Interviewer: Which surface of the target, bacterial SsrA-binding protein, does this 67-residue minibinder cover?

The target is: MAAQKHDPTRYTEMRNAKALRDYFVHDKFEAGVKLTGTEVKSIRAGKAQITDAFARIEKGEVWLYNAYIEEYSHGGLSQHSPRRPRKLLLRQPEIRKLLQEVETAGRQIVALRMYFKEALVKVEIATATGKKQFDKREDLKKREQNLEARRALHSRR

The starting binder is: PSEKARKMLAFIEEKAKTSSVDELLALAYPEFGDDDNPIDVKLTIYDKYILMIFKQGDDVVEYLYPQ

This is the structural model for those sequences.
């Protein structure tokens, strides 16, 4: 790799590849996120992931759930809970459009990227439709068949 | 590197020839990831290329994506 230390322009982002597997992505929105100082430090150190993260609209505000930000090793008494819900910071027209898509089109909100823009952490969220509604029925059916087979095996003993 | 990590890198190298970053991520996760073995993805973005880092348990796969 010939150019790694010579490139003066770089930034790092976490990506949610699982969401791209599971959802058709529609409209995207860049949000700020309200974080503690220890959370910002952990994200800068690359100690975060958003693989299972999603958002909900609650009482006119948008909340990010299930984003994992590792406890900062030098955080002392002011440690954060890694998976606490976090408030997303969006303009009112963006919140209204998100609400419209959730309520009128039945879409969900997923987190796609988390990154720094200058000194601020941003989260890209998107309205999305699940690809696997049909596959969920098959997975449930397979789970029931597996449980029945296991019960039959154990009852013979 | 494990055999799974080597297979993932070969897959990424091949698919990257014809895929955008988002398409590549959507292709790689079903092939190598699942609910029990999630793949965490980090990108370091430079002017001329993107360093893609895929982490799955103890396995780490890195790929330099041209842009």
């Amino acid at each position: 790799m010939a150019a790694q230390k010579h490139d003066p322009t770089r930034y790092t982002e976490m990506r949610n590849a699982k969401a791209l597997r599971d959802y058709f992505v529609h409209d995207k929105f860049e949000a700020g996120v309200k974080l503690t100082g220890t959370e910002v430090k952990s994200i800068r150190a690359g100690k975060a992931q958003i693989t299972d993260a999603f958002a909900r609209i609650e009482k006119g505000e948008v909340w990010l759930y299930n984003a994992y930000i590792e406890e900062y090793s030098h955080g002392g008494l002011s440690q954060h809970s890694p998976r606490r819900p976090r408030k997303l910071l969006l303009r009112q027209p963006e919140i209204r459009k998100l609400l419209q898509e959730v309520e009128t089109a039945g879409r969900q909100i997923v987190a796609l990227r988390m990154y720094f823009k200058e000194a601020l952490v941003k989260v890209e969220i998107a309205t999305a439709t699940g690809k696997k509604q049909f596959d969920k029925r098959e997975d449930l059916k397979k789970r029931e068949q597996n449980l029945e087979a296991r019960r039959a095996l154990h009852s013979r003993r | 590197p494990s055999e799974k990590a080597r297979k993932m890198l070969a897959f990424i190298e091949e698919k990257a020839k014809t895929s955008s970053v988002d398409e590549l991520l959507a292709l790689a996760y079903p092939e190598f990831g699942d609910d029990d073995n999630p793949i965490d993805v980090k990108l370091t973005i430079y002017d001329k290329y993107i360093l893609m880092i895929f982490k799955q348990g103890d396995d780490v796969v890195e790929y330099l994506y041209p842009q």

Designer: An exposed strand near the target's N-terminus, the short helix after it and nearby loops. The binder's first strand pairs with that strand, while its second helix lies against the target's helix. Every structure and binding outcome here is a computer prediction, not a measurement.

Interviewer: Call the best binder so far the reference. Suppose it receives D40S and L43A. What happens to binding?

Designer: It probably weakens sharply. Binder D40 hydrogen-bonds to target T51 and touches Q49, while binder L43 rests against target E13 and R15. The mutant has no reliable placement, perhaps because these shorter side chains leave the strand poorly supported.

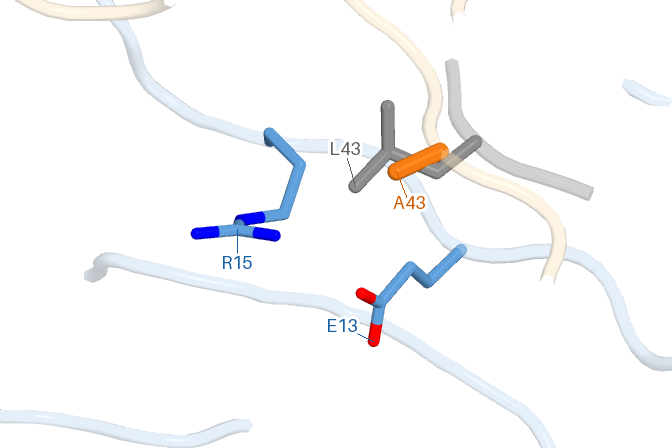
L43A overlaid on the reference pose near target E13 and R15, with the old side chain gray, the new one orange and target residues blue. Each close-up shows one of several predicted models, with close polar atoms joined by dashes; a bond that most other predictions lack is treated as absent in the text.

Interviewer: Do V21T and K42H damage the interface?

Designer: Yes, binding likely suffers. Binder V21 only grazes target R15, and binder K42 only brushes target E13, M14 and G46. The mutant's placement is uncertain, and such light contacts don't explain the loss.

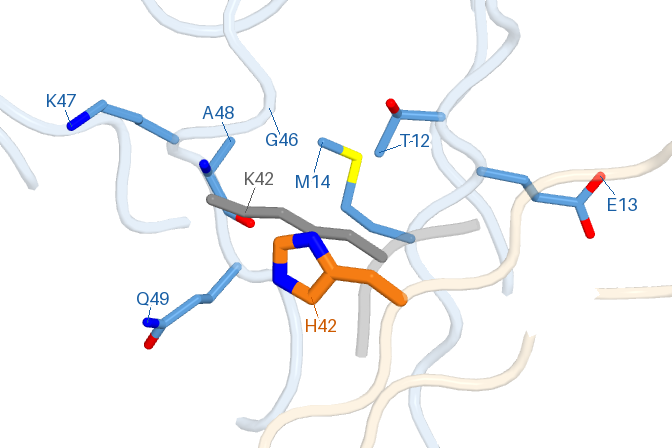
K42H near target E13, M14 and G46.

Interviewer: Should a mutant with L25K and L64A bind worse than the reference?

Designer: Yes, it is predicted to be far worse, with no dependable pose. Binder L25 nestles against target R15 and L20, where lysine would plausibly bring positive charge too near the arginine. Binder L64 has no steady target contact, though it might support the fold.

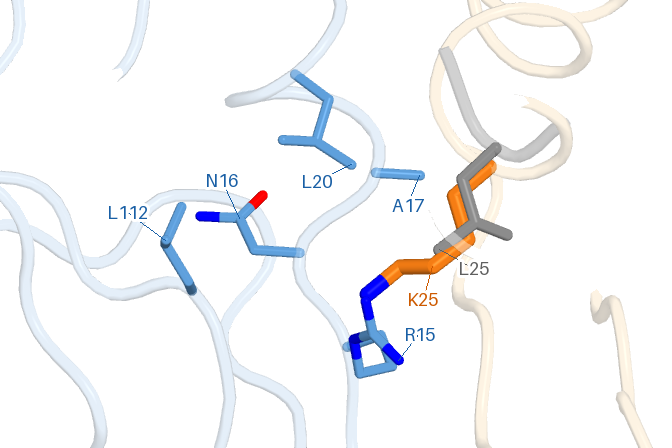
L25K overlaid on the reference pose near target R15, A17 and L20.

Interviewer: Choose a label for Y29K with I45V: beneficial, detrimental or neutral.

Designer: Strongly detrimental, in the prediction. Binder Y29 lies across target A17, K18 and R21, so lysine trades a broad ring for a charge those basic neighbours may repel. Valine trims binder I45, which leans on target Y11 and E13. No convincing complex emerges.

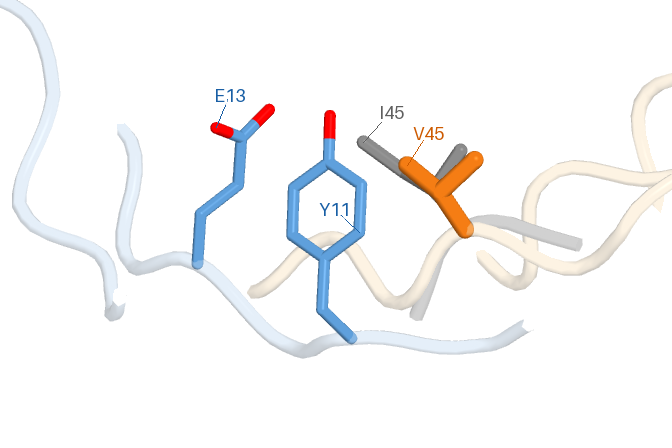
I45V overlaid on the reference pose near target Y11 and E13.

Interviewer: True or false: D22R, K42D and L43H together outperform the reference.

Designer: False, predicted binding falls steeply. Binder D22 forms a salt bridge with target R15, and arginine would turn attraction into repulsion. The other edits alter the binder strand beside target E13. Without a trustworthy pose, their effects remain unclear.

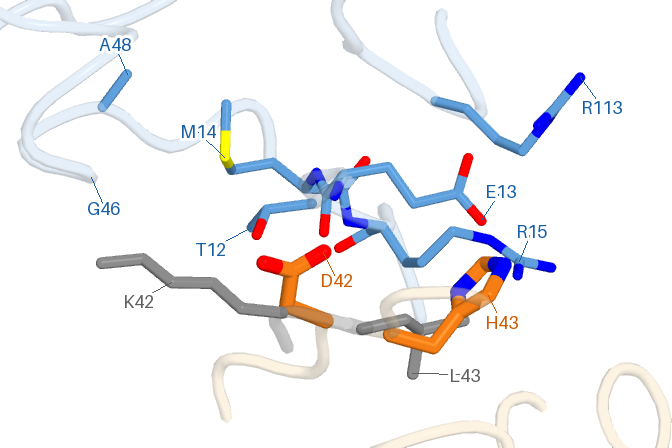
L43H and K42D overlaid on the reference pose near target E13, M14 and R15.

Interviewer: Rank D40N with L43N against the reference. Which binds more strongly?

Designer: The mutant is predicted to be stronger and becomes the reference. Binder N40 keeps the hydrogen bond to target T51 and adds one to Q49. Binder N43 retains backbone pairing with target E13 and gains a side-chain hydrogen bond to it, giving up leucine's contact with target R15. Amides both donate and accept hydrogen bonds, which may suit this polar surface, but neither edit is isolated.

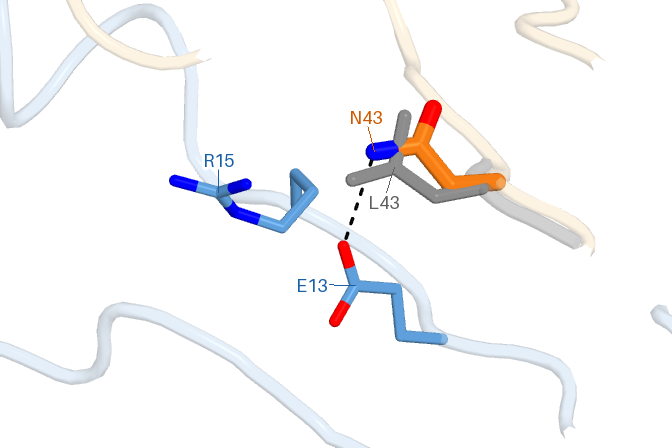
L43N beside target E13 and R15.

Interviewer: Suppose K7A, P30K and D34S are added. What happens?

Designer: Binding likely improves greatly, and all three carry forward into the reference. Binder K30 lies against target R21 as proline does, S34 drops aspartate's faint contact with that arginine, and position 7 has no steady contact either way. Binder Y29 now reaches target T51, while binder N43 loses its side-chain hydrogen bond. These shifts hardly explain the gain. Removing proline may steady the helix, but that is an inference.

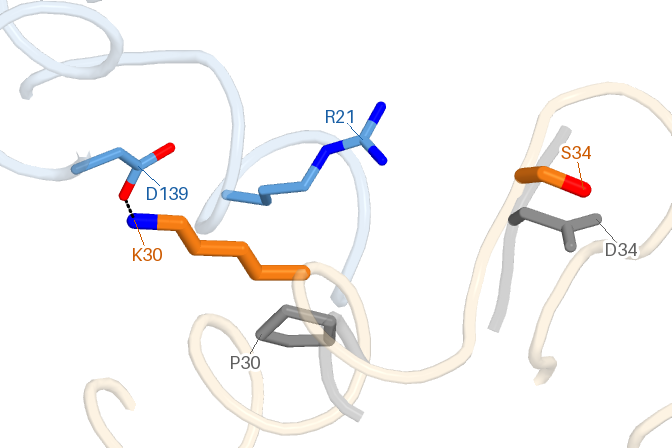
P30K and D34S with target R21 and D139.

Interviewer: Can you tell me whether K30S, G33A and D47L harm the interface?

Designer: Yes, binding likely suffers badly, and no clear pose remains. Binder K30 meets target R21, which binder G33 skims. Serine may lose that contact, and alanine may restrict the loop. Removing binder D47's charge near target D7 sounds helpful, but doesn't rescue this combination.

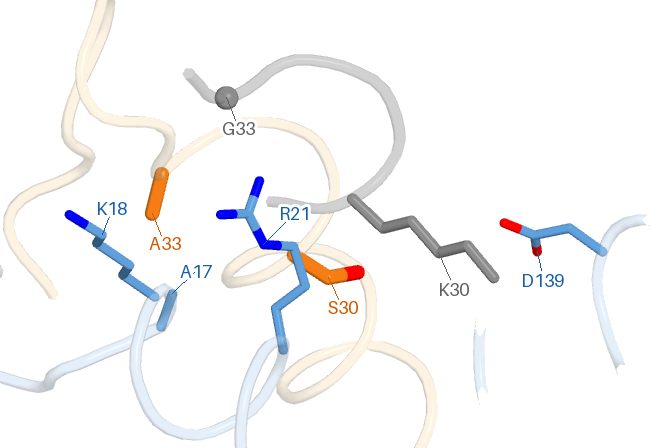
K30S and G33A overlaid on the reference pose near target K18 and R21.

Interviewer: In deciding what to keep, should we expect worse binding from P38L with N43R?

Designer: Yes, expect much worse, with the binder's position unresolved. Binder P38 only brushes target T51, though its rigidity may shape the loop. Binder N43 sits against target E13. Arginine could attract that glutamate, but might crowd the strand or repel target R15.

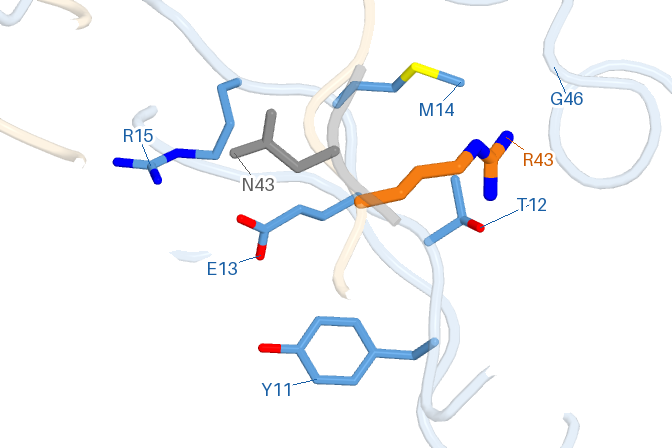
N43R overlaid on the reference pose near target E13 and R15.

Interviewer: Is N40S with N43S beneficial, detrimental or neutral?

Designer: Highly detrimental, as modelled. Binder S40 lets go of target Q49 and T51. Binder I45 loses its backbone bond and packing with target Y11, and binder Y29 leaves target T51. There are gains too: binder S43 hydrogen-bonds to target E13 and R15, binder K42 to target G46's backbone, and binder D22 forms a salt bridge with target K28. Apparently these polar contacts cannot replace the lost ones.

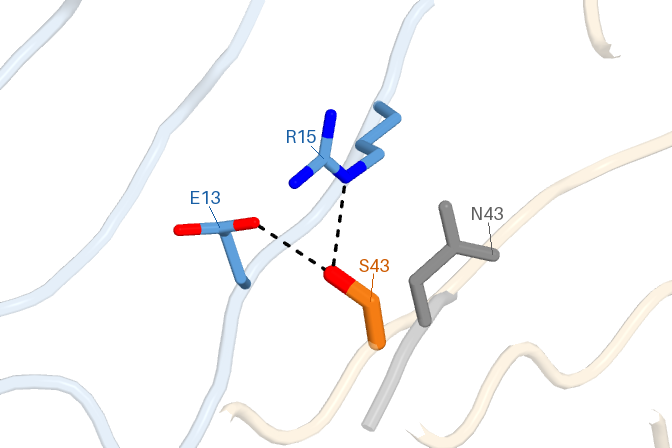
N43S beside target E13 and R15.

Interviewer: True or false: L25E with A26L beats the reference.

Designer: False, it should bind far less well, and it finds no settled placement. Binder L25 and A26 both touch target L20. Glutamate could attract target R15 but probably spoils this nonpolar contact, while leucine may overfill alanine's space.

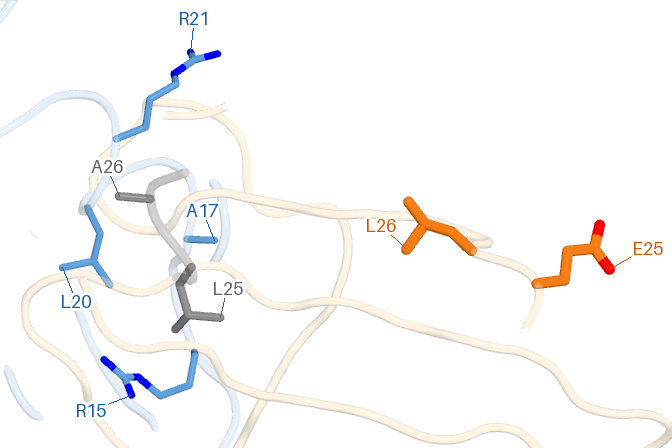
L25E and A26L overlaid on the reference pose near target R15 and L20.

Interviewer: Which binds more strongly, the reference or a mutant with D22E, L25F and N43D?

Designer: The reference, by a wide predicted margin. Binder D22 and L25 fit against target R15 and L20, and larger replacements may disturb that fit. Aspartate at binder position 43 would also face the like charge of target E13. The mutant gives no reliable pose to check either idea.

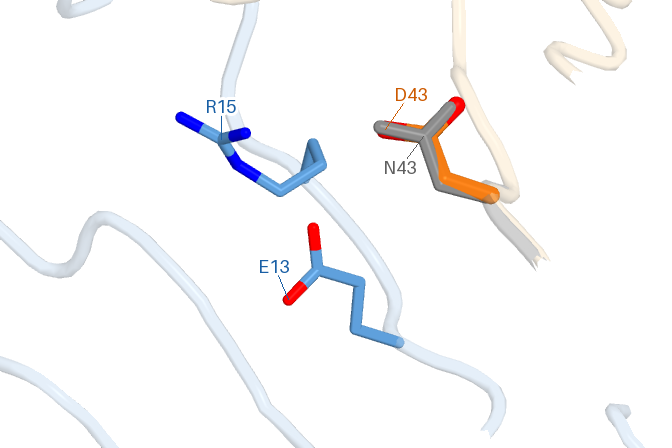
N43D overlaid on the reference pose near target E13 and R15.

Interviewer: What would introducing P38Q and I45N do?

Designer: Binding would probably weaken greatly, with no well-defined complex. Binder I45 makes backbone bonds to target R10 and Y11 and rests against target Y11 and E13. Asparagine could keep the backbone bonds but lacks that hydrophobic bulk. Losing proline near target T51 may also loosen the binder's loop.

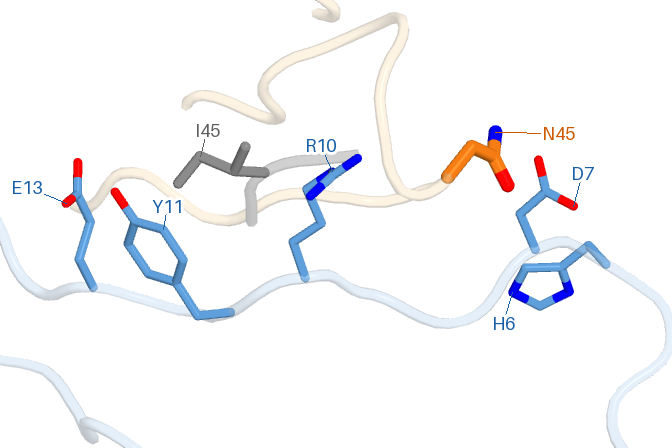
I45N overlaid on the reference pose near target R10, Y11 and E13.

Interviewer: Do Y29I and K30E damage the interface?

Designer: Yes, predicted binding suffers severely, and the pose becomes uncertain. Isoleucine probably cannot span target A17, K18, R21 and T51 as tyrosine does. Glutamate looks complementary to target R21, which binder K30 touches, yet the pair still loses.

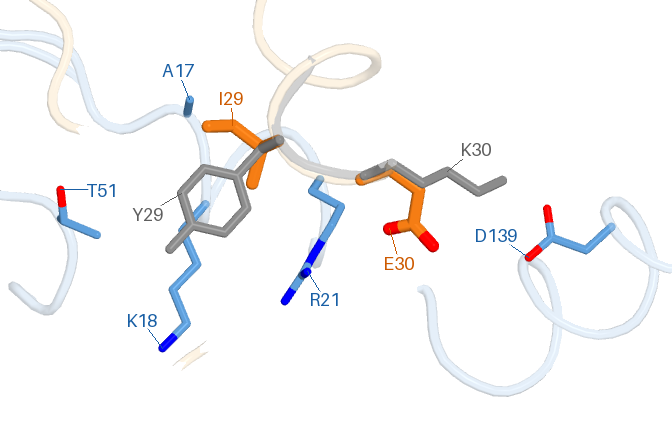
Y29I and K30E overlaid on the reference pose near target A17, K18, R21 and T51.

Interviewer: Should the mutant with A28V, N40R and N43L bind worse?

Designer: Yes, far worse by prediction, with no credible placement. Binder A28 has no steady target contact. Arginine may be too long to reproduce binder N40's bonds to target Q49 and T51, and leucine removes the amide beside target E13.

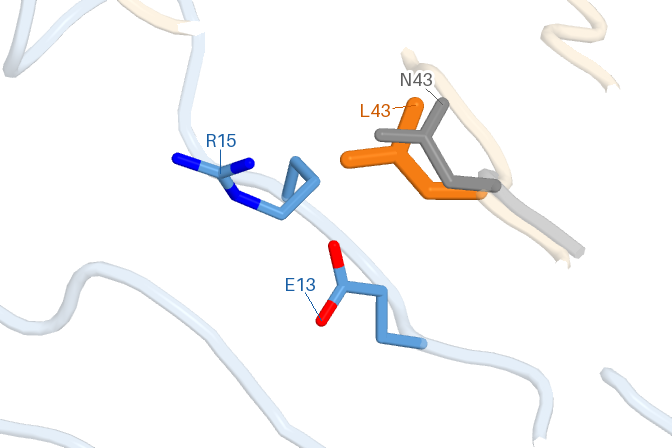
N43L overlaid on the reference pose near target E13 and R15.

Interviewer: Which label fits N40R and N43L alone?

Designer: Strongly detrimental again in the prediction, and again without a firm pose, so the loss doesn't require A28V. The starting binder accommodates L43 against target E13, which points suspicion toward arginine near target Q49 and T51 without isolating it.

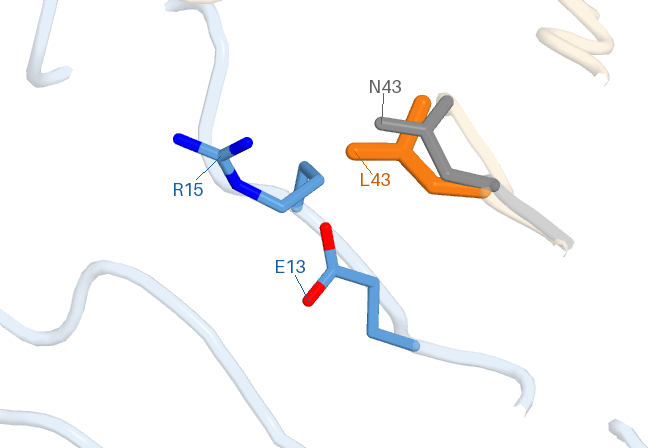
N43L laid onto the reference pose beside target E13 and R15.

Interviewer: True or false: D22E with L25Y outperforms the reference.

Designer: False, its computed binding is far weaker and its placement doubtful. Glutamate preserves the charge facing target R15 but lengthens the side chain. Tyrosine may be too bulky for leucine's place against target R15, A17 and L20.

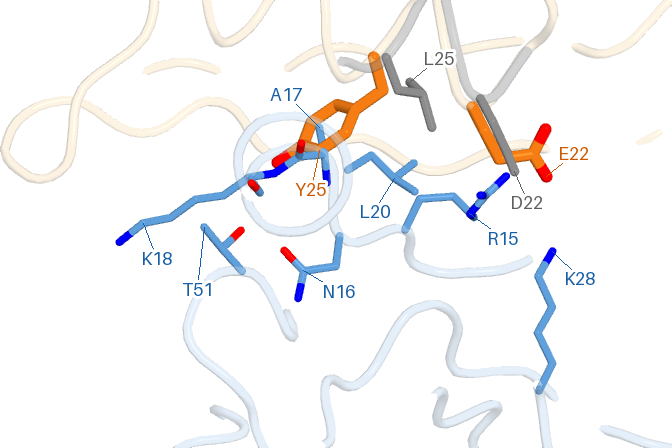
D22E and L25Y overlaid on the reference pose near target R15, A17 and L20.

Interviewer: Which design comes out best overall?

Designer: The one carrying K7A, P30K, D34S, D40N and L43N, predicted to bind far better than the start, with a confidently modelled interface.

Its sequence is: PSEKARAMLAFIEEKAKTSSVDELLALAYKEFGSDDNPINVKNTIYDKYILMIFKQGDDVVEYLYPQ

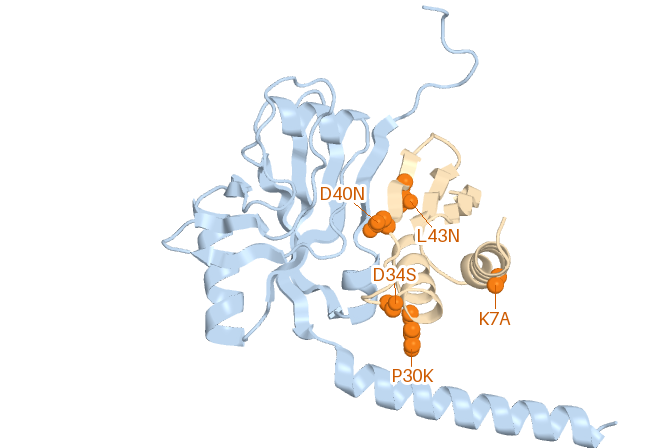
The final complex, with the target pale blue, the binder pale orange and side chains that differ from the start as orange spheres.

Interviewer: What does this target want from a binder?

Designer: The predictions favor a strand whose positions 41, 43 and 45 pair with the target's backbone between R10 and R15. They prefer asparagine at 40 for target Q49 and T51, asparagine at 43 beside target E13, and isoleucine at 45 against target Y11.

On the binder's helix, they favor a short acid at 22 for target R15, leucine at 25 and alanine at 26 against target L20, a broad tyrosine ring at 29, and lysine at 30 beside target R21. Binder D35 adds a salt bridge to target K18.

They discourage charge or aromatic bulk at binder position 25, losing the ring at 29, serine or arginine at 40, tiny or charged residues at 43, and smaller or polar ones at 45. Since the edits come in groups, each individual preference remains an inference.